The surface this nanobody covers on ribonuclease HI from Rosistilla is largely hydrophobic. It takes in several strands, nearby loops and a helix toward the C-terminus, with some charged side chains among the nonpolar ones.

Target sequence: MVAALPEYLLVCETRLDEEDRHHWRFSLETILGQSVVEASDHEPCDLNRLALLAVVRGLEALDGPSCVTMMCSNRYVIHGLRNGLSAWRETRFSWDHFGRMVTIPNADLWRRIDRALDIHQVSTCWLSAAFLSQGRNAARMPESRPAPLDRIRKWLAGQAVADTPTFAVA

Starting nanobody: QVQLVESGGGLVQPGGSLRLSCAASGFNLDDYIMNWYRQVPGQGLEWVTSIIFVRLTFYADSVKGRFTVSRDNPKSTVSLQMNSLKPEDTGVYYCMALSSENPNDRHWGQGTQVTVSS

Computed backbone of the complex, before any changes:
């Protein structure tokens, strides 16, 4: 009998604190909504690198091989995971620039992600900030906020109030 | 030519079961969050359940433990198994496909009637 891998939701986001410093943040939960671990910290780097840090740290926080649904609103991260990584593996995280092989941006973090993908089964889901942050200024919200599954559930539930489908006459 | 068609509704006694189906055409189901909403008589539209990818599911408190949502992406279908049905579950059930990339990109089905009555 083959044991099923544990399943997790990994939500990765970036935000500004009250001092306009950039933070990465991840929240790791079971798919039933139980919080496992969350962490955040600030780093003086661009938002794409910051979003990658959230992914790297979230995946590395897992204790063993797992099935992970990773959600974020950063398109550079999603594009890299869906489209870029396979090509970068073949070129050892480098590309041809005027006849010279130059490392890709954030190669250090992409290599860490690649190693994590050898261990975990990761599916990516790009969700707009509306799904993850519940507001226009969510990047500036205090660090304390509801668990990611609760935020997503509340957002989905709220869509019924704003949408009324056109009914066919019976 | 995006289309969602619900089926499987009907009249059932309290405590009974129904299985709703939502057939999608004209788009790639893999990239959508699939949702069920219901229109309760005399009330607004109420969220029932959502499924992201194959196994990440969410349920309204009123249906937890009684309803199970699933999807079969190769067959472009989403199913809602409804058990232990109550009169309060009566309504028109709508399938809704919501793009994971753009929440304004959404498509509704026409609805299927579920009536739970003695």
């Amino acid at each position: 009998m083959v044991a099923a891998l544990p399943e997790y939701l990994l939500v990765c986001e970036t935000r500004l604190d009250e001092e306009d410093r950039h933070h990465w943040r991840f929240s790791l939960e079971t798919i039933l909504g139980q919080s496992v671990v969350e962490a955040s910290d600030h780093e003086p780097c661009d938002l794409n690198r910051l979003a990658l840090l959230a992914v790297v740290r979230g995946l590395e926080a897992l204790d063993g091989p797992s099935c992970v649904t990773m959600m974020c609103s950063n398109r550079y991260v999603i594009h890299g995971l869906r489209n870029g990584l396979s090509a970068w593996r073949e070129t050892r995280f480098s590309w041809d620039h005027f006849g010279r092989m130059v490392t890709i941006p954030n190669a250090d973090l992409w290599r860490r992600i690649d190693r994590a993908l050898d261990i975990h089964q990761v599916s990516t889901c790009w969700l707009s900030a509306a799904f993850l942050s519940q507001g226009r200024n969510a990047a500036r919200m205090p660090e304390s906020r509801p668990a990611p599954l609760d935020r997503i559930r509340k957002w989905l539930a709220g869509q019924a109030v704003a949408d009324t489908p056109t009914f066919a006459v019976a | 030519q995006v289309q969602l068609v619900e089926s499987g509704g009907g009249l059932v006694q309290p405590g009974g079961s129904l299985r709703l189906s939502c057939a999608a055409s004209g788009f790639n189901l893999d990239d959508y969050i699939m949702n069920w909403y219901r229109q309760v008589p005399g009330q607004g539209l109420e969220w029932v359940t959502s499924i992201i990818f194959v196994r990440l599911t969410f349920y309204a408190d009123s249906v937890k433990g009684r309803f199970t949502v699933s999807r079969d992406n190769p067959k472009s279908t989403v199913s809602l198994q409804m058990n232990s049905l109550k009169p309060e579950d009566t309504g028109v059930y709508y399938c809704m496909a919501l793009s994971s990339e753009n929440p304004n990109d959404r498509h509704w089905g026409q609805g299927t009637q579920v009536t739970v009555s003695s």

All structures and outcomes here are computational predictions, and none has been tested by experiment. Residues are numbered sequentially along each chain, not by an antibody scheme.

At the start, the binder's CDR2 spans the target's strands and the helix around Ile152, while CDR1 and CDR3 meet at target Phe131. The binder's framework follows that helix and the tail beyond it, out to target Phe167. Each mutant is made from and compared with the baseline, the best design so far.

What happens with I52V in CDR2 and N102M in CDR3? The mutant ranks worse, and the starting design stays the baseline. Binder Ile52 rests against target Met71, whereas the shorter valine only grazes Met71 and Cys125. Binder Asn102 has no steady partner, and methionine merely brushes target Arg75. Lost packing at position 52 is a plausible cause, though the substitutions cannot be separated.

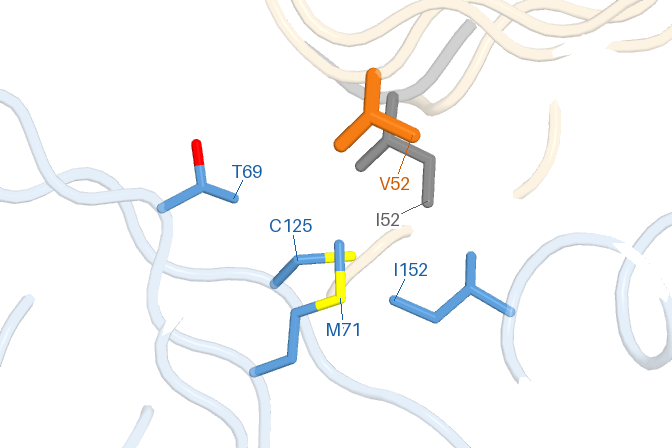
I52V, with the old side chain in gray, the new one in orange, and target Thr69, Met71, Cys125 and Ile152 in blue. The close-ups each come from a single predicted structure, whose polar contacts are dashed; the text follows the consensus of the predictions, so the two can differ.

How does N35S in CDR1 fare alongside P103L in CDR3? The pair is predicted to diminish binding and is dropped. Binder position 35 loses its faint touch on target Leu156, although binder Ser50 now meets that residue. Binder Pro103 lies against target Phe131 and Trp155; leucine keeps Trp155 but trades Phe131 for Ser128. Giving up an aromatic partner may be costly, but either substitution could be responsible.

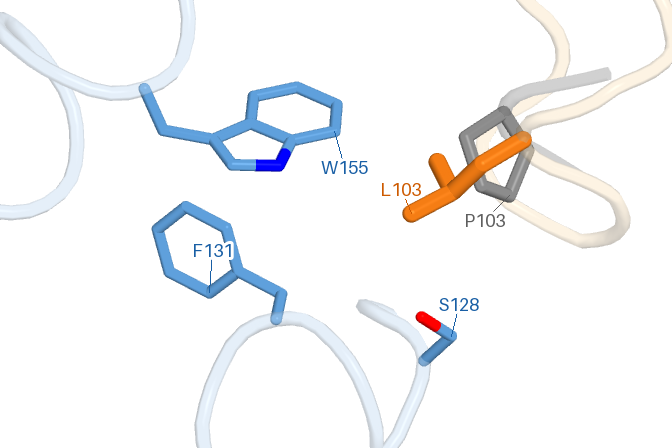
P103L beside target Ser128, Phe131 and Trp155.

What does I33F in CDR1 do? It is predicted to boost binding, and this mutant becomes the baseline. Binder Ile33 contacts target Phe131, and phenylalanine reaches Leu127 as well. Elsewhere, binder Phe53 gains target Met71 and binder Pro103 gains target Ala130, while binder Leu45 leaves target Ala160. The larger ring probably fills this hydrophobic patch more completely.

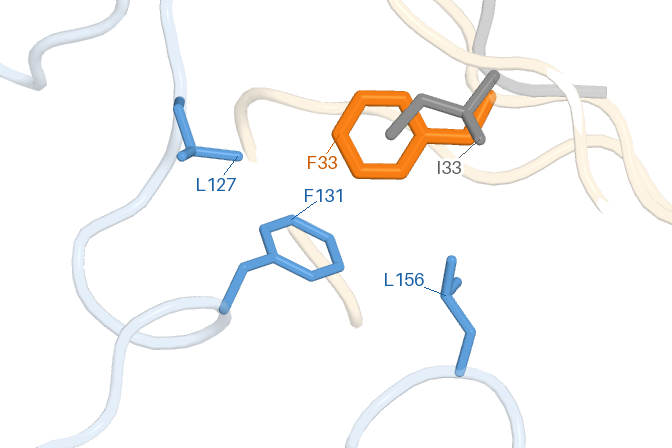
I33F with target Leu127, Phe131 and Leu156.

And F33Y, at the same position? This mutant ranks far worse, so Phe33 stays. Phenylalanine sits against target Leu127 and Phe131, but with tyrosine the binder cannot be placed reliably, leaving no new contacts to inspect. The only added group is a hydroxyl, which suggests that the site lacks either room or a hydrogen-bond partner for it.

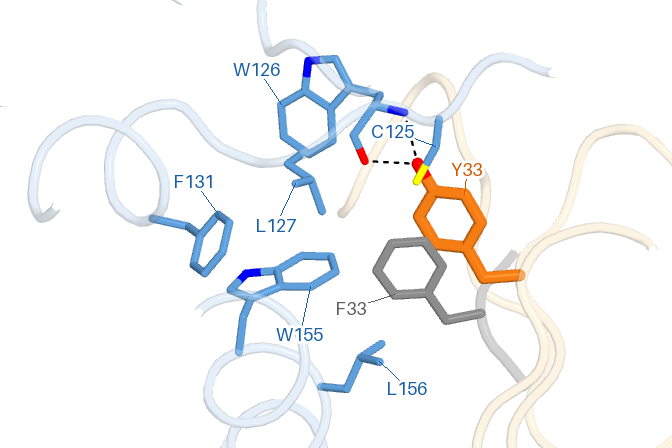
F33Y among target residues including Leu127, Phe131, Trp155 and Leu156.

What follows from combining F53W in CDR2 with L98R in CDR3? The combination is predicted to be very harmful and is discarded. In the baseline, binder Phe53 covers target Thr69, Met71 and Cys125, and binder Leu98 leans on target Phe131 and Trp155. The mutant yields no trustworthy complex. Tryptophan may be too bulky, or arginine may bury a charge in nonpolar surroundings, but neither is tested alone.

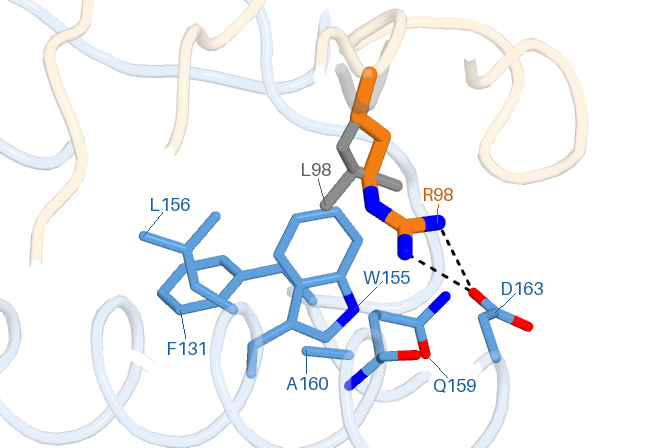
L98R with nearby target residues including Phe131, Trp155 and Leu156.

How does the design respond to I52S in CDR2? Predicted binding is much weaker, and Ile52 is retained. In this baseline, the isoleucine only skims target Ile152 and Leu156, so its contacts do not explain why the serine mutant has no dependable placement. A hydrophobic side chain may be needed here to support the loop or exclude water.

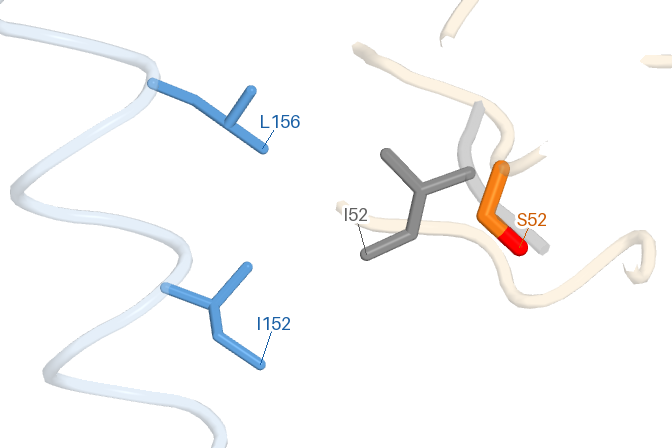
I52S near target Ile152 and Leu156.

What is the effect of N35W in CDR1? The mutant ranks far worse and is set aside. Binder Asn35 makes only glancing contact with target Leu156, and with tryptophan the binding arrangement becomes uncertain. The large ring probably does not fit: a light contact need not mean there is empty space to fill.

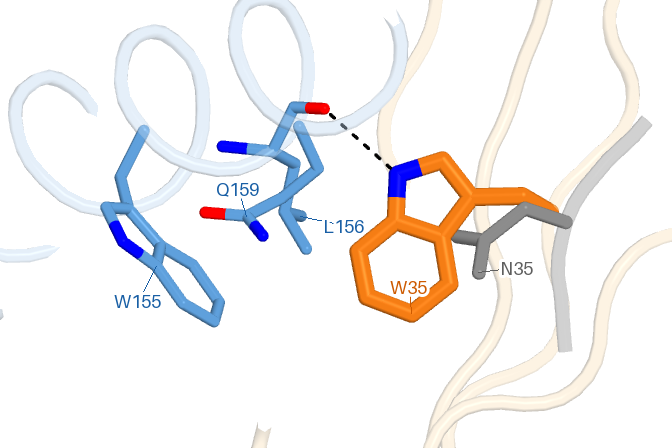
N35W alongside target Trp155, Leu156 and Gln159.

What about R55M in CDR2 together with S100F in CDR3? This mutant is predicted to bind worse, and neither substitution is kept. Binder Arg55 forms a salt bridge with target Glu7; methionine instead settles on target Ile31, which binder Leu56 no longer contacts. Binder Phe100 lies along target Cys125, Trp126 and Leu127 and preserves the backbone pairing with Ser128, but loses serine's hydrogen bond to the Trp126 backbone. The added nonpolar contact apparently fails to repay the lost polar bonds.

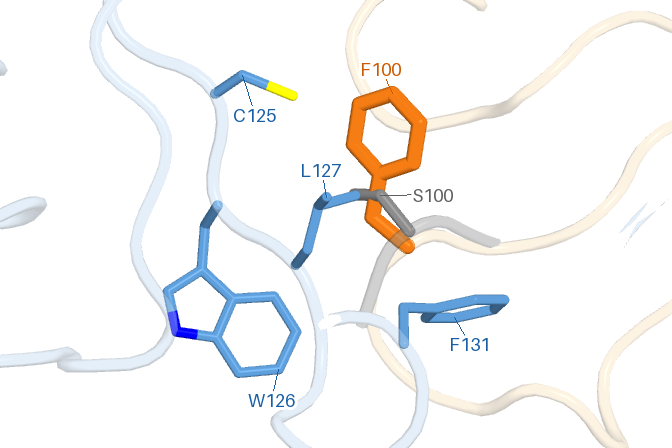
S100F with target Cys125, Trp126, Leu127 and Phe131.

Where does F33L in CDR1 rank? It ranks worse, leaving Phe33 in place. Like phenylalanine, leucine contacts target Leu127 and Phe131. Binder Leu45 regains target Ala160, but binder Leu56 and Pro103 lose target Ile31 and Ala130, respectively. The local partners alone do not explain the result; the broad, flat ring may seat the binder better than a branched side chain does.

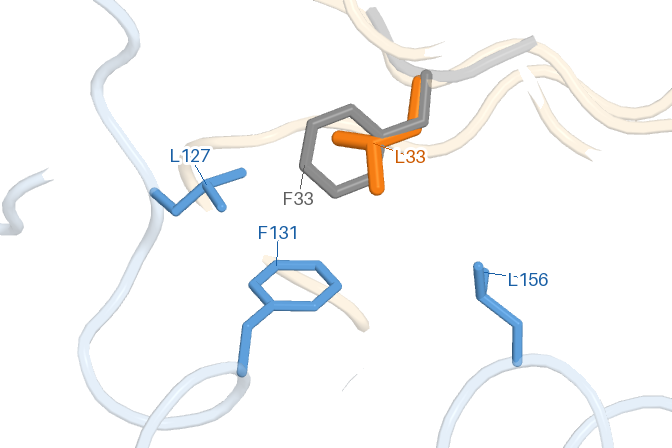
F33L next to target Leu127, Phe131 and Leu156.

What comes of L56V in CDR2? The mutant is predicted to bind more tightly and becomes the baseline. Binder Leu56 contacts target Ile31, while valine, though smaller, meets both Ile31 and Leu149. Binder Phe33 also shifts from target Leu127 to Ile152. A compact hydrophobic side chain may let CDR2 settle more comfortably between the target's loop and helix.

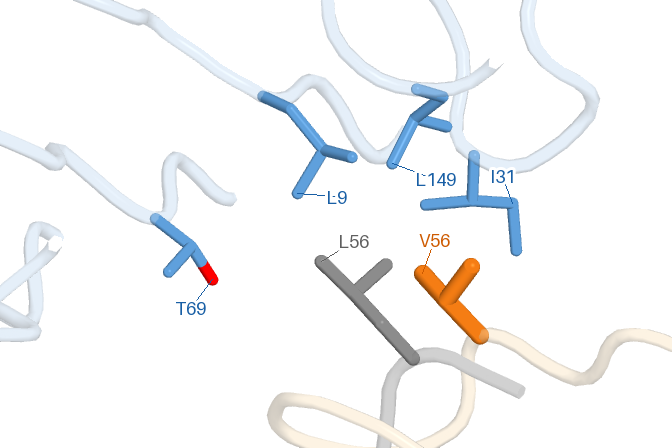
L56V amid target Leu9, Ile31, Thr69 and Leu149.

How does E101S in CDR3 turn out? It is predicted to be helpful and is carried forward. Binder Glu101 forms a salt bridge with target Arg75 and rests on Trp126. Serine gives up the bridge, stays against Trp126 and adds a hydrogen bond between their backbones. Binder Phe33 returns from target Ile152 to Leu127, binder Phe53 and Arg55 gain packing with target Thr69 and Glu7, respectively, and binder Arg106 loses it with target Asp163. Close backbone pairing may be worth more here than the charge pair.

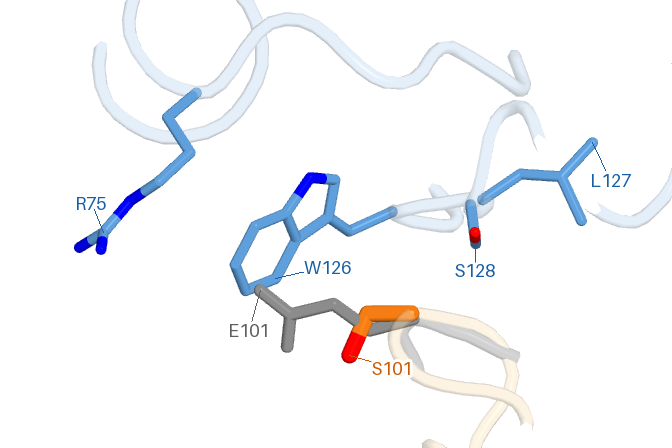
E101S with target Arg75, Trp126, Leu127 and Ser128.

What do I52L in CDR2 and L98I in CDR3 do together? The mutant ranks better, and both substitutions enter the baseline. Binder Ile52 only brushes target Leu149, Ile152 and Leu156, whereas leucine sits firmly against Ile152. Binder position 98 keeps target Phe131 and Trp155. Binder Phe33 gains target Cys125, although binder Phe58 loses target Leu156 and binder Tyr59 loses its backbone hydrogen bond to target Arg153. Size and polarity are unchanged, so branching presumably improves the fit, but neither substitution can be credited alone.

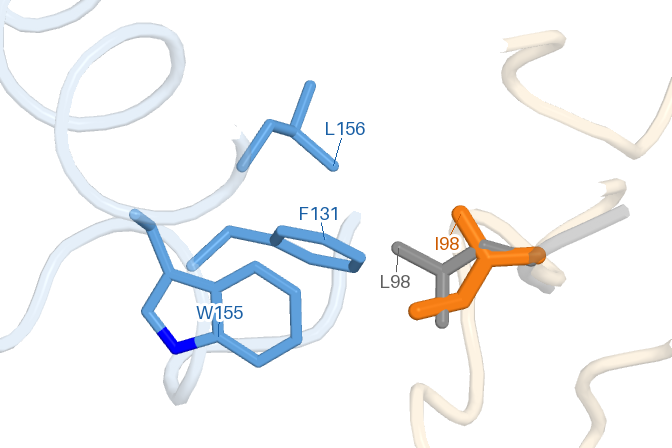
L98I beside target Phe131, Trp155 and Leu156.

What does L52F then do in CDR2? It is predicted to diminish binding, so Leu52 remains. The ring contacts target Met71 and Cys125 in place of Ile152. Binder Phe33 moves off target Cys125 and picks up Ile152 and Leu156, while binder Phe53 loses target Leu9. The extra bulk seems to push neighboring side chains into a less favorable arrangement.

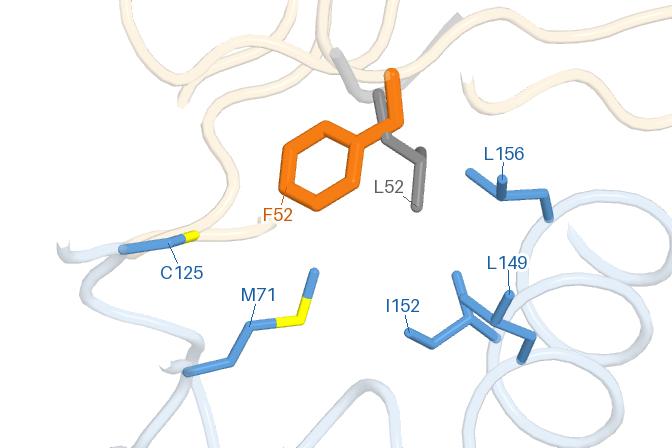
L52F among target Met71, Cys125, Leu149, Ile152 and Leu156.

How does R106K in CDR3 compare? It is predicted to be harmless, ranking about the same, and the baseline keeps Arg106. Either side chain hydrogen-bonds to target Gln159, and lysine adds a salt bridge with target Asp163. That bridge brings no evident gain, perhaps because water competes well for these charges.

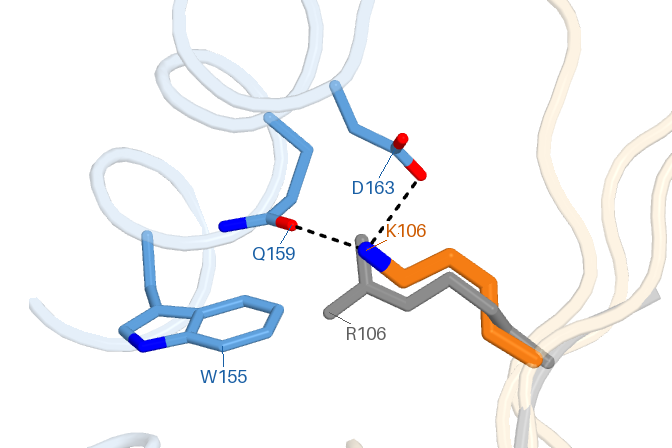
R106K near target Trp155, Gln159 and Asp163.

What results from V56G in CDR2 with S100R in CDR3? The mutant is predicted to bind much more weakly and is not kept. Binder Val56 nestles against target Leu9, Ile31 and Leu149, while glycine scarcely reaches Leu9 and Ile31. Binder Arg100 maintains hydrogen bonding to target Trp126 and Ser128 and contacts Cys125, but brings its positive charge near target Arg82. Binder Trp108 gains target Asp163, yet binder Phe33 loses target Cys125, binder Leu52 loses target Ile152, and binder Ser101 loses its backbone bond to target Trp126. Lost packing and charge repulsion could both contribute.

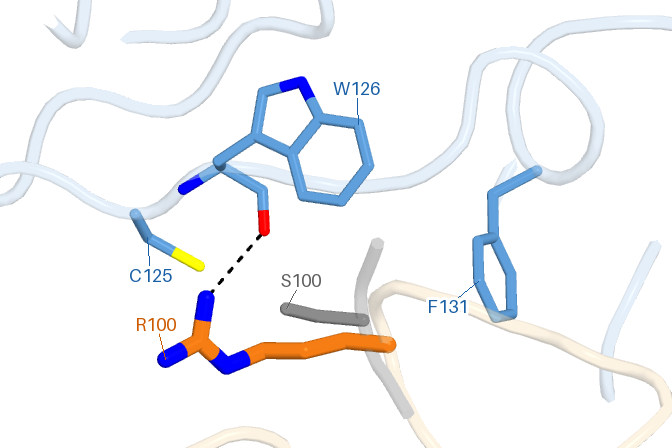
S100R with target Cys125, Trp126 and Phe131.

What is the outcome of F33E in CDR1? It ranks far worse, and the baseline is unchanged. Binder Phe33 lies against target Cys125, Leu127 and Phe131, whereas the glutamate mutant has no reliably modelled complex. A carboxylate is costly to strip of water, and this nonpolar patch probably offers little in return.

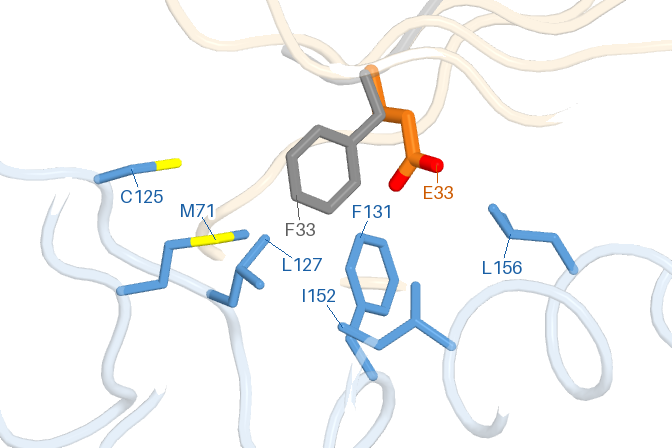
F33E among target residues including Cys125, Leu127 and Phe131.

How does L52I in CDR2 fare with P103H in CDR3? Together they are predicted to be very harmful, and both are rejected. Binder position 52 still contacts target Ile152, and histidine keeps proline's partners on the target, Phe131 and Trp155, but not Ser128. Binder Phe33 loses target Cys125, while binder Phe58 and Tyr59 recover their contacts with target Leu156 and Arg153. These modest shifts do not explain so large a drop. Proline's rigidity may help shape CDR3, but its replacement is never tested alone.

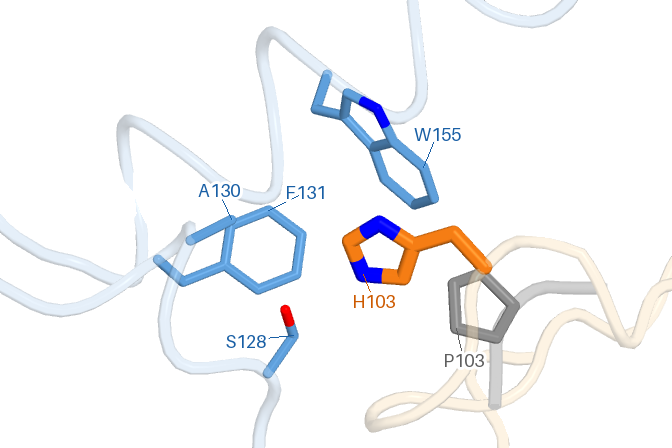
P103H beside target Ser128, Ala130, Phe131 and Trp155.

The best design overall carries I33F, I52L, L56V, L98I and E101S. It ranks far better than the starting nanobody, and its interface is predicted with confidence.

Final sequence: QVQLVESGGGLVQPGGSLRLSCAASGFNLDDYFMNWYRQVPGQGLEWVTSILFVRVTFYADSVKGRFTVSRDNPKSTVSLQMNSLKPEDTGVYYCMAISSSNPNDRHWGQGTQVTVSS

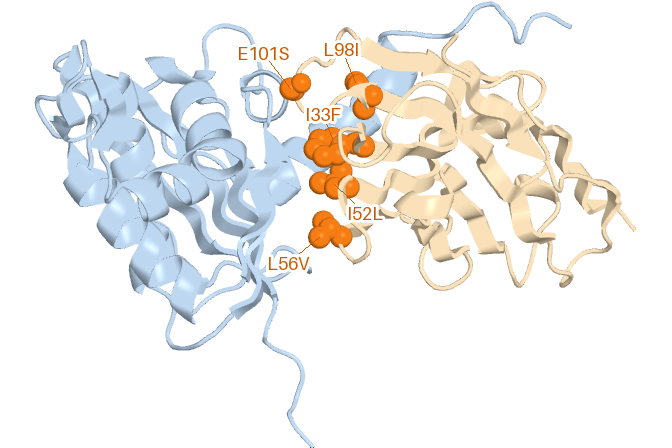
The whole final complex, with the target in pale blue, the binder in pale orange and the side chains that differ from the start as orange spheres.

For this target, the predictions favor a closely fitted hydrophobic center. Binder position 33 does best with phenylalanine against target Cys125, Leu127 and Phe131. Position 52 suits a medium aliphatic side chain, with leucine reaching target Ile152, and position 56 suits compact valine among target Leu9, Ile31 and Leu149. Binder Phe53 covers the strands, while Ile98 and Pro103 meet target Phe131 and Trp155, though the evidence for these comes only from paired substitutions.

Around that center, the favored binder has small serines at 100 and 101 pairing with the target backbone at Trp126 and Ser128, Arg55 facing target Glu7, and arginine or lysine at 106 bonding to target Gln159. Its framework aromatics Tyr37, Trp47, Tyr94 and Trp108, never varied here, cover the helix and tail. The predictions argue against hydroxyl-bearing or acidic side chains at 33, serine or phenylalanine at 52, and tryptophan at 35. Less certainly, they also disfavor arginine at 98 or 100, glycine at 56, and the loss of proline at 103.